Designing a minibinder against a Sel1 repeat protein

The starting design is a 94-residue minibinder that rests its two helices, and the loop joining them, against a Sel1 repeat family protein from a Gammaproteobacteria bacterium. All structures and outcomes here are computational predictions, untested by experiment.

Target: MIQAVSIMKKTGCTALPAWLLACLLVAAGNASAEKLGTLADGQAAFNAGNYSLSFSLWSALATQGDADAQVFVGLSYDNGWGTQRSAQLAREWYQKAAKKDNTSGQYLLGLHFIQGTSEERAKGLMWLQRAADNGDSAAQEFIKKGKKRGWFKNIKPVTPSVQKKPAPKAVALAQQSSVTDQ

Starting design: MGSATYNDDGSLTVTLPEPFIIEEEGLTKEEIKKKLKEKRRESDADDPDEYIELRNQILQVVNFLNSFKDEDRKFRFTGTPDGIITVSPEPEEQ

Computed backbone of the complex, before any changes:
């Protein structure tokens, strides 16, 4: 079954779109397009090396707003897992997750900005600090090491806007640590 | 820059931006993950880009290890002063 490959193309040549395939599956079961698979189904496909299927399953959840799936889709774009590698798309998906207070998304977005221009590095540190404040141990370790090694001394702090603070999430989910959060 | 190579014998080789000298056999995937986590914690990176590269190369090894469903699977783990590490699944006997 090459269903995952068709789904991951997404741009229809003559292949059935993902929503149409989901409608057919609902006729056979009670799954909706939003619930065609779970995060764990994507993880199982990934662990089996079926990156096309994992990307398809996670993309469906990510477009429905699942912040963990958005992180996995971003990682897939960063590494070319089941899709063409795109740092730009990876950052966009991490940003969606980070704005939903997903700490893994905040951490990965922060790393992305740290590797950018000097202006972007200030944003990177801000996102990493937010992830660390929300309990992400990798972000805490990164900041601690960077302060100890002097990585941040030439980064101009971002002056926070006077904005209502997002509600903190207690913790990022550690799913194995999710594909890759180690 | 480091790179990842999936070898014909089923092993994975990556190049870390730092030395990593090790030669151990019979390790579980969790034991290897712990050693890699400690390496990241002990990193001497001169700037954040090197640290992020180290993290990214370690992540490739973790993903490789996670592709093995057998939790008791054993691996050989080697590394050189040039930062070239190889993780090799040992022959399955159990």
């Amino acid at each position: 079954m090459i269903q995952a490959v068709s789904i991951m193309k997404k741009t229809g040549c003559t292949a059935l779109p993902a929503w149409l395939l989901a409608c057919l599956l609902v006729a056979a079961g009670n799954a909706s397009a939003e619930k065609l698979g779970t995060l764990a189904d994507g993880q199982a496909a990934f662990n089996a090396g079926n990156y096309s299927l994992s990307f398809s399953l996670w993309s469906a959840l990510a477009t429905q707003g699942d912040a963990d799936a958005q992180v996995f889709v971003g990682l897939s774009y960063d590494n070319g897992w089941g899709t063409q590698r795109s740092a730009q798309l990876a950052r966009e998906w991490y940003q969606k997750a980070a704005k939903k207070d997903n700490t893994s998304g905040q951490y990965l977005l922060g790393l992305h900005f740290i590797q950018g221009t000097s202006e972007e590095r200030a944003k990177g540190l801000m996102w990493l600090q937010r992830a660390a404040d929300n309990g992400d141990s990798a972000a805490q370790e990164f900041i601690k090491k960077g302060k100890k090694r002097g990585w941040f001394k030439n980064i101009k702090p971002v002056t926070p806007s006077v904005q209502k603070k997002p509600a903190p999430k207690a913790v990022a989910l550690a799913q194995q640590s999710s594909v890759t959060d180690q | 820059m480091g790179s990842a190579t999936y070898n014909d014998d089923g092993s994975l080789t990556v190049t870390l931006p730092e030395p990593f000298i090790i030669e151990e056999e019979g390790l579980t995937k969790e034991e290897i993950k712990k050693k890699l986590k400690e390496k990241r914690r002990e990193s001497d990176a001169d700037d954040p880009d090197e640290y992020i590269e180290l993290r990214n190369q370690i992540l490739q090894v973790v993903n490789f290890l996670n592709s093995f469903k057998d939790e008791d699977r054993k691996f050989r783990f080697t590394g050189t002063p040039d930062g070239i590490i190889t993780v090799s699944p040992e022959p399955e006997e159990q």

In the binder's first helix, R40 forms a salt bridge with target E141, and the loop that follows makes backbone hydrogen bonds to target K145, R149 and W151. The second helix lays P48, Y51 and I52 on a largely nonpolar patch that includes target L111, I114, F142 and W151, and further along N63 meets target F46. Every replacement is made in the binder and judged against the template, meaning the best design so far.

What does Y51V, in the second helix, do? Computed binding goes down sharply. The tyrosine packs against target F142, K145 and W151, while the valine design has no reliable pose. Valine probably gives up the ring's broad contact and offers these neighbors nothing in exchange.

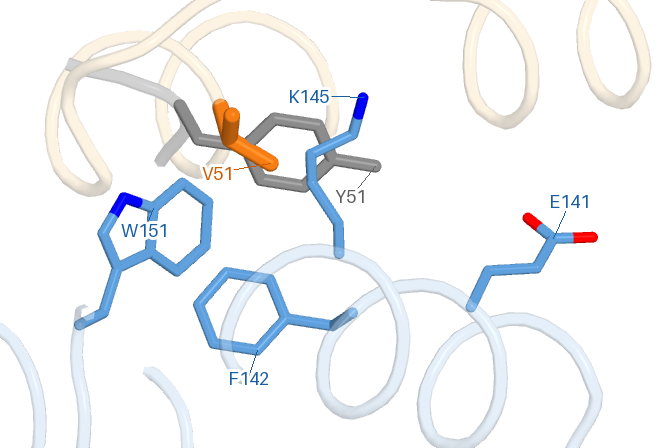
Y51V near target E141, F142, K145 and W151, with the old side chain gray, the new one orange and the target's residues blue. In every panel, a dashed line is a polar contact in that particular model; a bond that most other predictions lack is treated as absent in the text.

How does L12F, in the second strand, compare? Computed binding is about level. Neither side chain holds a contact with the target, which may be why it matters little. The pose shifts and binder D44 gains a salt bridge with target R149, but the template stays.

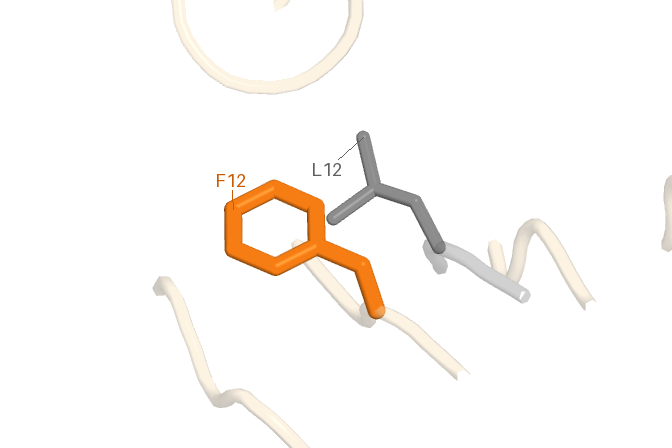
L12F, with no target residue near enough to draw.

What follows from R41F in the first helix? The design is predicted to bind more weakly. Like arginine, phenylalanine packs on target E141 and keeps a backbone hydrogen bond to K145, though the pose moves. A plausible cost is the loss of positive charge beside the glutamate.

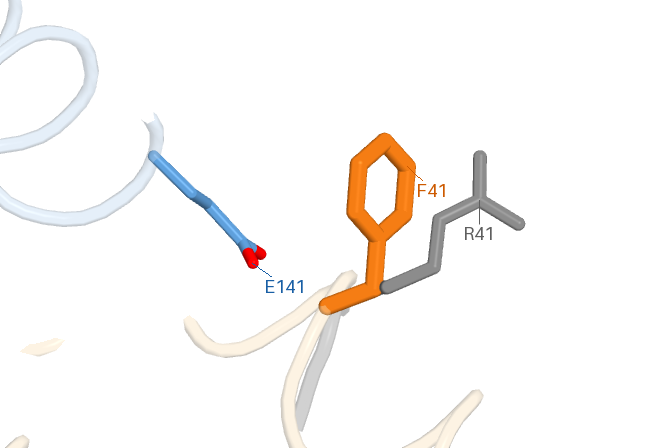
R41F beside target E141, with the old binder overlaid on the new pose.

How does D49W fare, early in the second helix? It is computed to be strongly unfavorable. The aspartate pairs with target R121, and with tryptophan the complex cannot be placed with confidence. The lost charge may contribute, but so may the difficulty of fitting a bulky ring here.

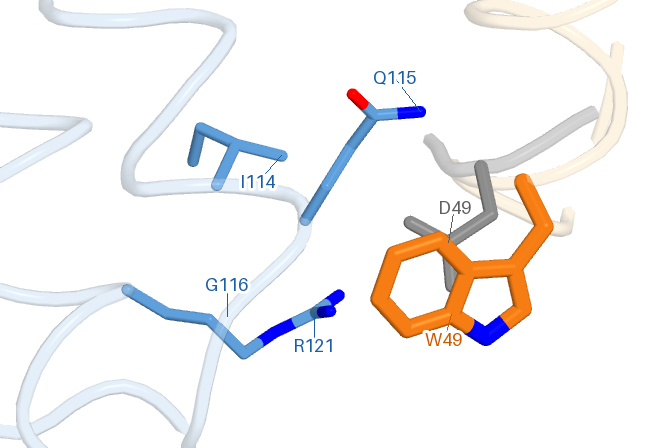
D49W near target I114, Q115, G116 and R121, with the variant overlaid on the earlier pose.

What happens when D49W and Y51M come together? Computed binding again goes far down. Both the partner of target R121 and the ring against F142, K145 and W151 are replaced, and no dependable pose emerges. Since D49W does this alone, the design says little about methionine.

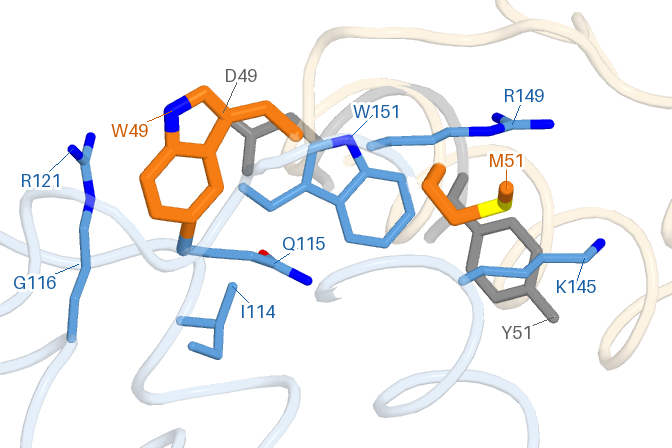
D49W and Y51M near target I114, Q115, G116, R121, K145, R149 and W151.

What about A45I, in the loop between the helices? The design is predicted to bind much more weakly. Alanine's backbone hydrogen-bonds to target W151, whereas the isoleucine design has no trustworthy pose. Isoleucine branches right beside the backbone, which might restrict the loop's shape.

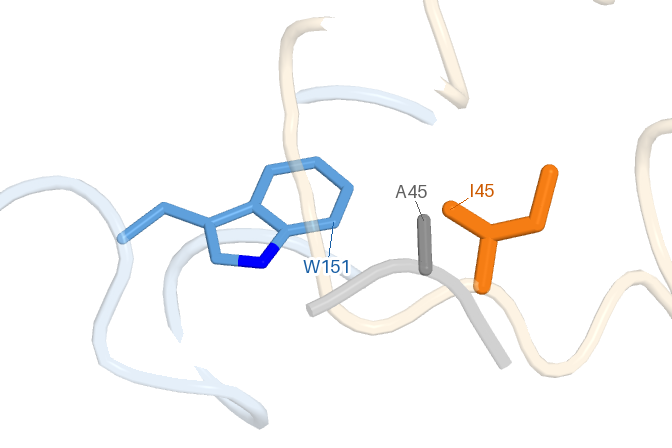
A45I beside target W151.

Does L59M, midway along the second helix, alter anything? Computed binding hardly moves. Leucine has no steady contact here, and methionine, in a shifted pose, packs on target L75, W81 and V179. The added contacts bring no clear gain, so leucine remains.

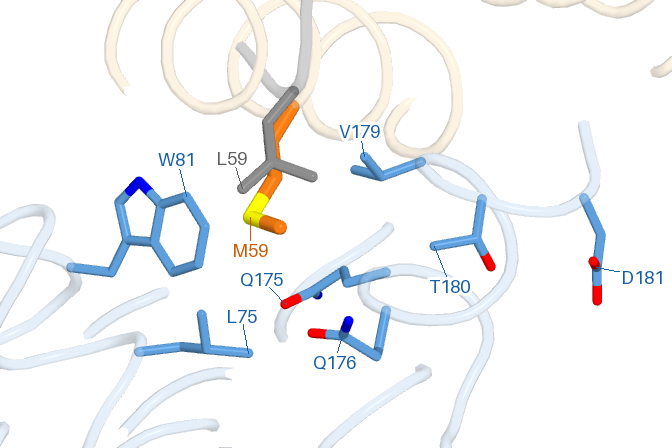
L59M near target L75, W81, Q175, Q176, V179, T180 and D181.

What is the effect of N63V, further along that helix? Computed binding goes up greatly, and this design becomes the template. Asparagine packs on target F46, while valine packs on both F46 and W81. A nonpolar side chain likely suits these aromatic rings better than an amide. As the pose adjusts, binder Q60 gains a hydrogen bond to target N79 and binder D49 loses its salt bridge to R121, so that bridge appears dispensable.

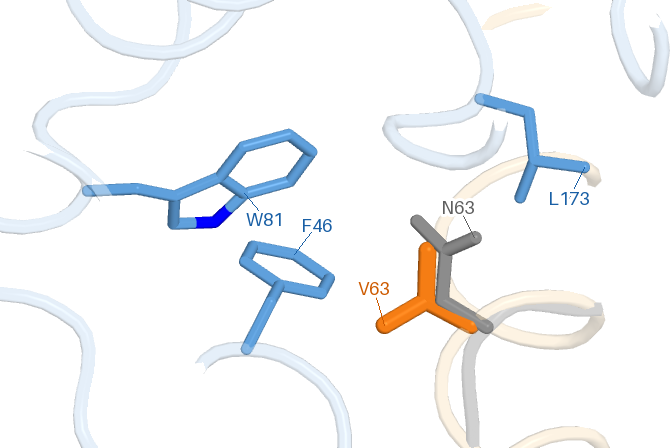
N63V near target F46, W81 and L173, with the old binder overlaid on the new pose.

Where does the loop replacement A45Y lead? It is computed to be roughly neutral and is not kept. Tyrosine retains the backbone hydrogen bonds that alanine now makes to target R149 and W151. In the shifted pose, binder D44 packs on R149 and binder R41 loses a salt bridge with E141. Since a large ring is tolerated, isoleucine's trouble seems more a matter of shape than of size.

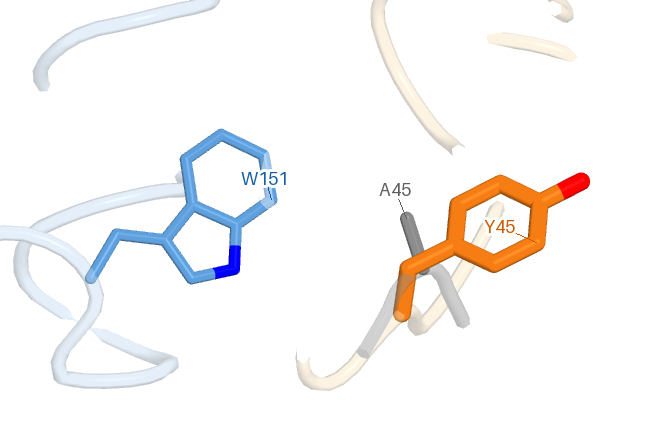
A45Y beside target W151.

What do M1Q and Y51D do together? The design is predicted to bind more tightly, and both enter the template. The terminal residue has no steady target contact in either form. Binder D51 still packs on target F142 and W151 and adds a salt bridge with K145, which valine could not offer. That is the likelier source of the gain, although neither replacement is tested alone.

The pose also moves. Binder Y6 reaches target F46, K33 bonds to the backbone of target D181, and R40 packs on target A138, while hydrogen bonds from binder R41, A45 and Q60 drop away.

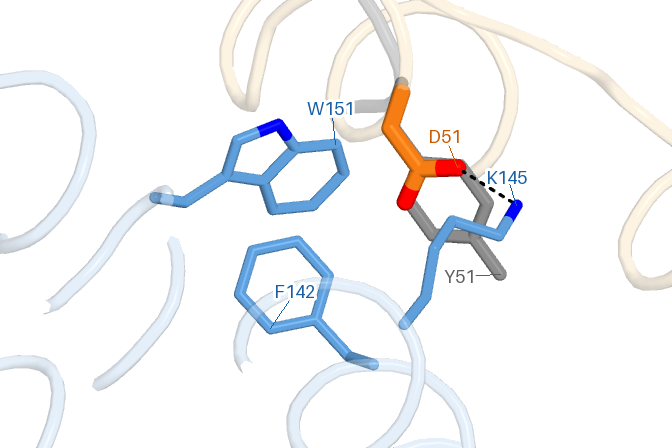
Y51D near target F142, K145 and W151.

How does the template respond to V63N? The reversal is computed to be highly unfavorable. Asparagine touches target W81 and hydrogen-bonds to the target's own Y51, but loses valine's packing on F46. In the altered pose, the newly gained contacts of binder Y6, K33 and R40 disappear, and R40 sits near the like charge of target K145. This supports the inference that the aromatic patch prefers a nonpolar partner.

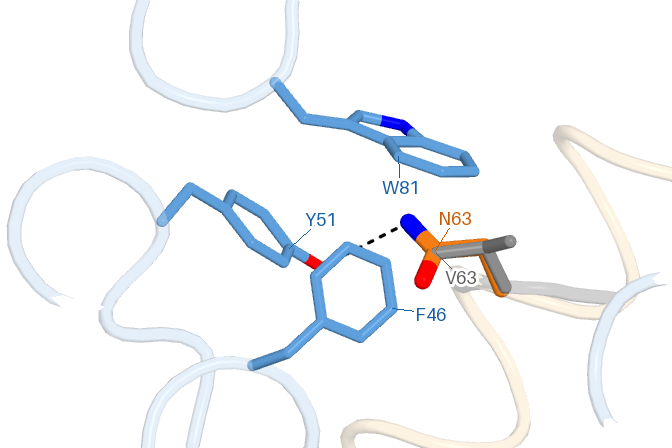
V63N near target F46, Y51 and W81, with the old binder overlaid on the new pose.

What comes of L59R? Computed binding goes down. In this template leucine packs on target L108, T180 and Q182. Arginine packs on Y107 and L108, hydrogen-bonds to S104 and forms a salt bridge with D136. Elsewhere, binder A4 and Y6 gain backbone hydrogen bonds, while binder K33 and R40 lose bonds to target D181, K145 and Q182. Those losses, or the cost of partly burying a charge, may outweigh the gains.

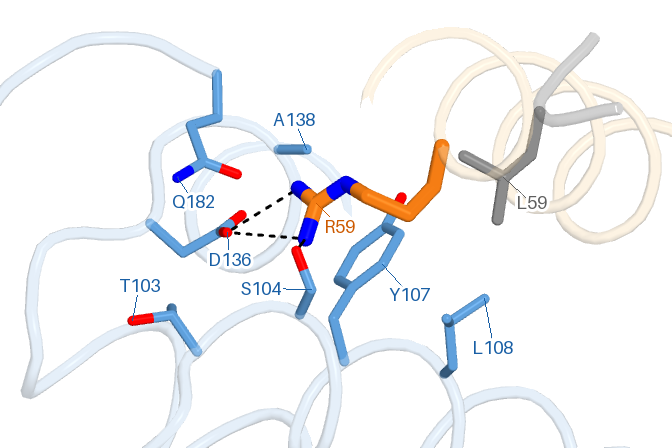
L59R near target T103, S104, Y107, L108, D136, A138 and Q182.

How does Y6R, in the first strand, turn out? It is computed to be favorable and joins the template. Tyrosine packs on target F46 and Y51 and hydrogen-bonds to W81. Arginine instead bonds to the backbone of target F46 and N47. These lie at the end of a helix, where free carbonyl groups may welcome a positively charged hydrogen-bond donor.

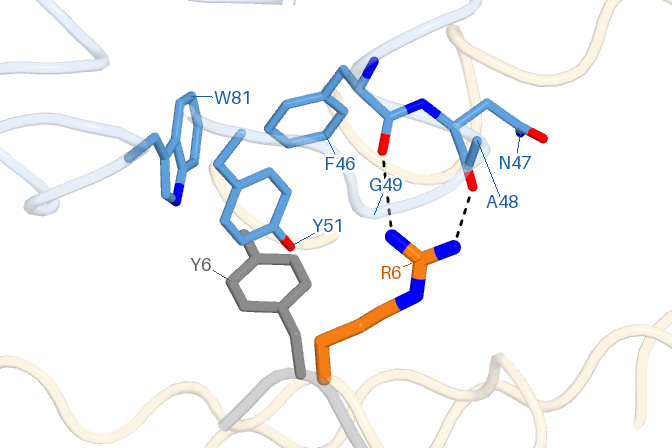
Y6R near target F46, N47, A48, G49, Y51 and W81.

What does F68N do in the loop after the second helix? The design is predicted to bind far more weakly. Phenylalanine packs on target N47, and asparagine makes no lasting contact. Binder S67 also loses its hydrogen bond to N47, and distant K33 and R40 lose theirs to target D181 and Q182. The ring may help seat the whole binder.

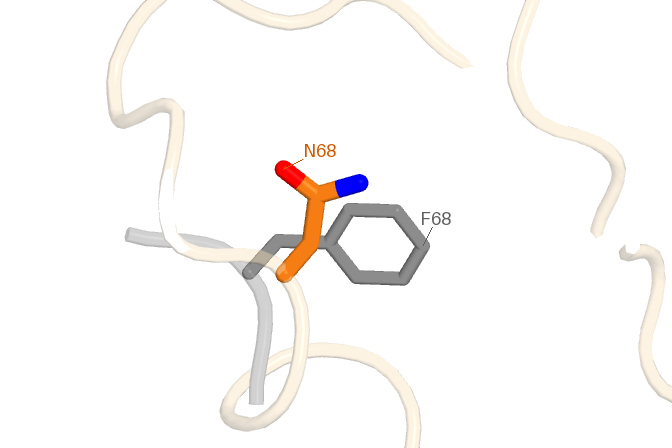
F68N, with the old binder overlaid on the new pose and no target residue near enough to draw.

What is the result of F64Y, in the second helix? Computed binding is essentially unchanged, and phenylalanine stays. Either ring only grazes target F46, so the added hydroxyl seems to have little to do.

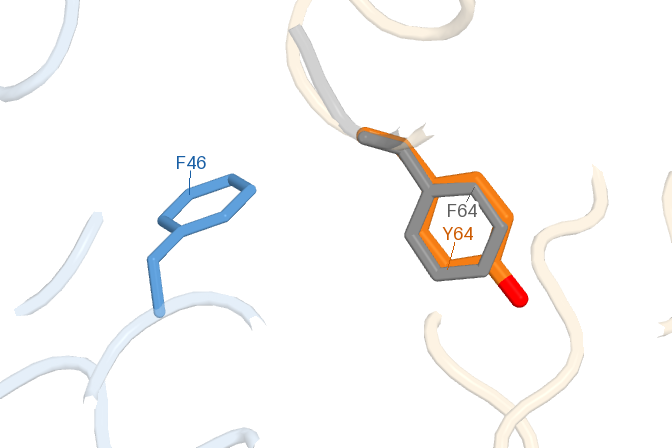
F64Y beside target F46.

The best design overall carries M1Q, Y6R, Y51D and N63V. It has a confidently modelled interface and is predicted to bind far more tightly than the start.

Final design: QGSATRNDDGSLTVTLPEPFIIEEEGLTKEEIKKKLKEKRRESDADDPDEDIELRNQILQVVVFLNSFKDEDRKFRFTGTPDGIITVSPEPEEQ

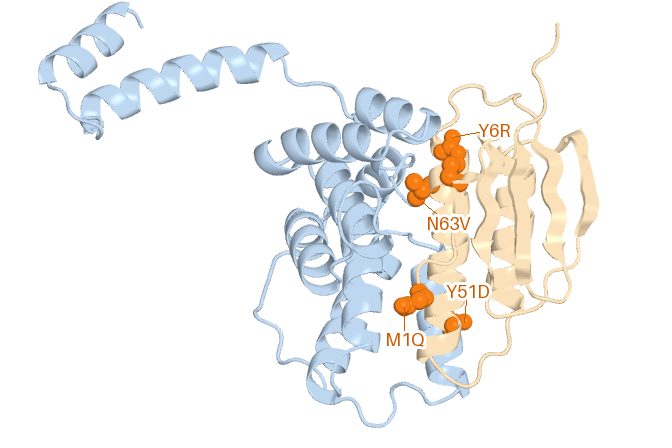
The final complex, with the target pale blue, the binder pale orange and the side chains that differ from the start as orange spheres.

The predictions favor, most clearly, a nonpolar side chain such as valine at binder position 63, against target F46 and W81. Nearby, they favor arginine at 6 for the backbone of target F46 and N47, and phenylalanine at 68 against N47. At the other end, binder P48 and I52, never varied, cover the nonpolar patch around target I114. Aspartate at 51 appears to suit target K145, and arginine at 41 suits target E141. Leucine serves at 59, with methionine comparable in the earlier setting where it is tested.

The predictions argue against asparagine at 63 or 68, valine at 51, tryptophan at 49, isoleucine at 45, phenylalanine at 41 and arginine at 59. Extra contacts at one position do not by themselves raise computed binding, so each replacement is best judged across the whole interface.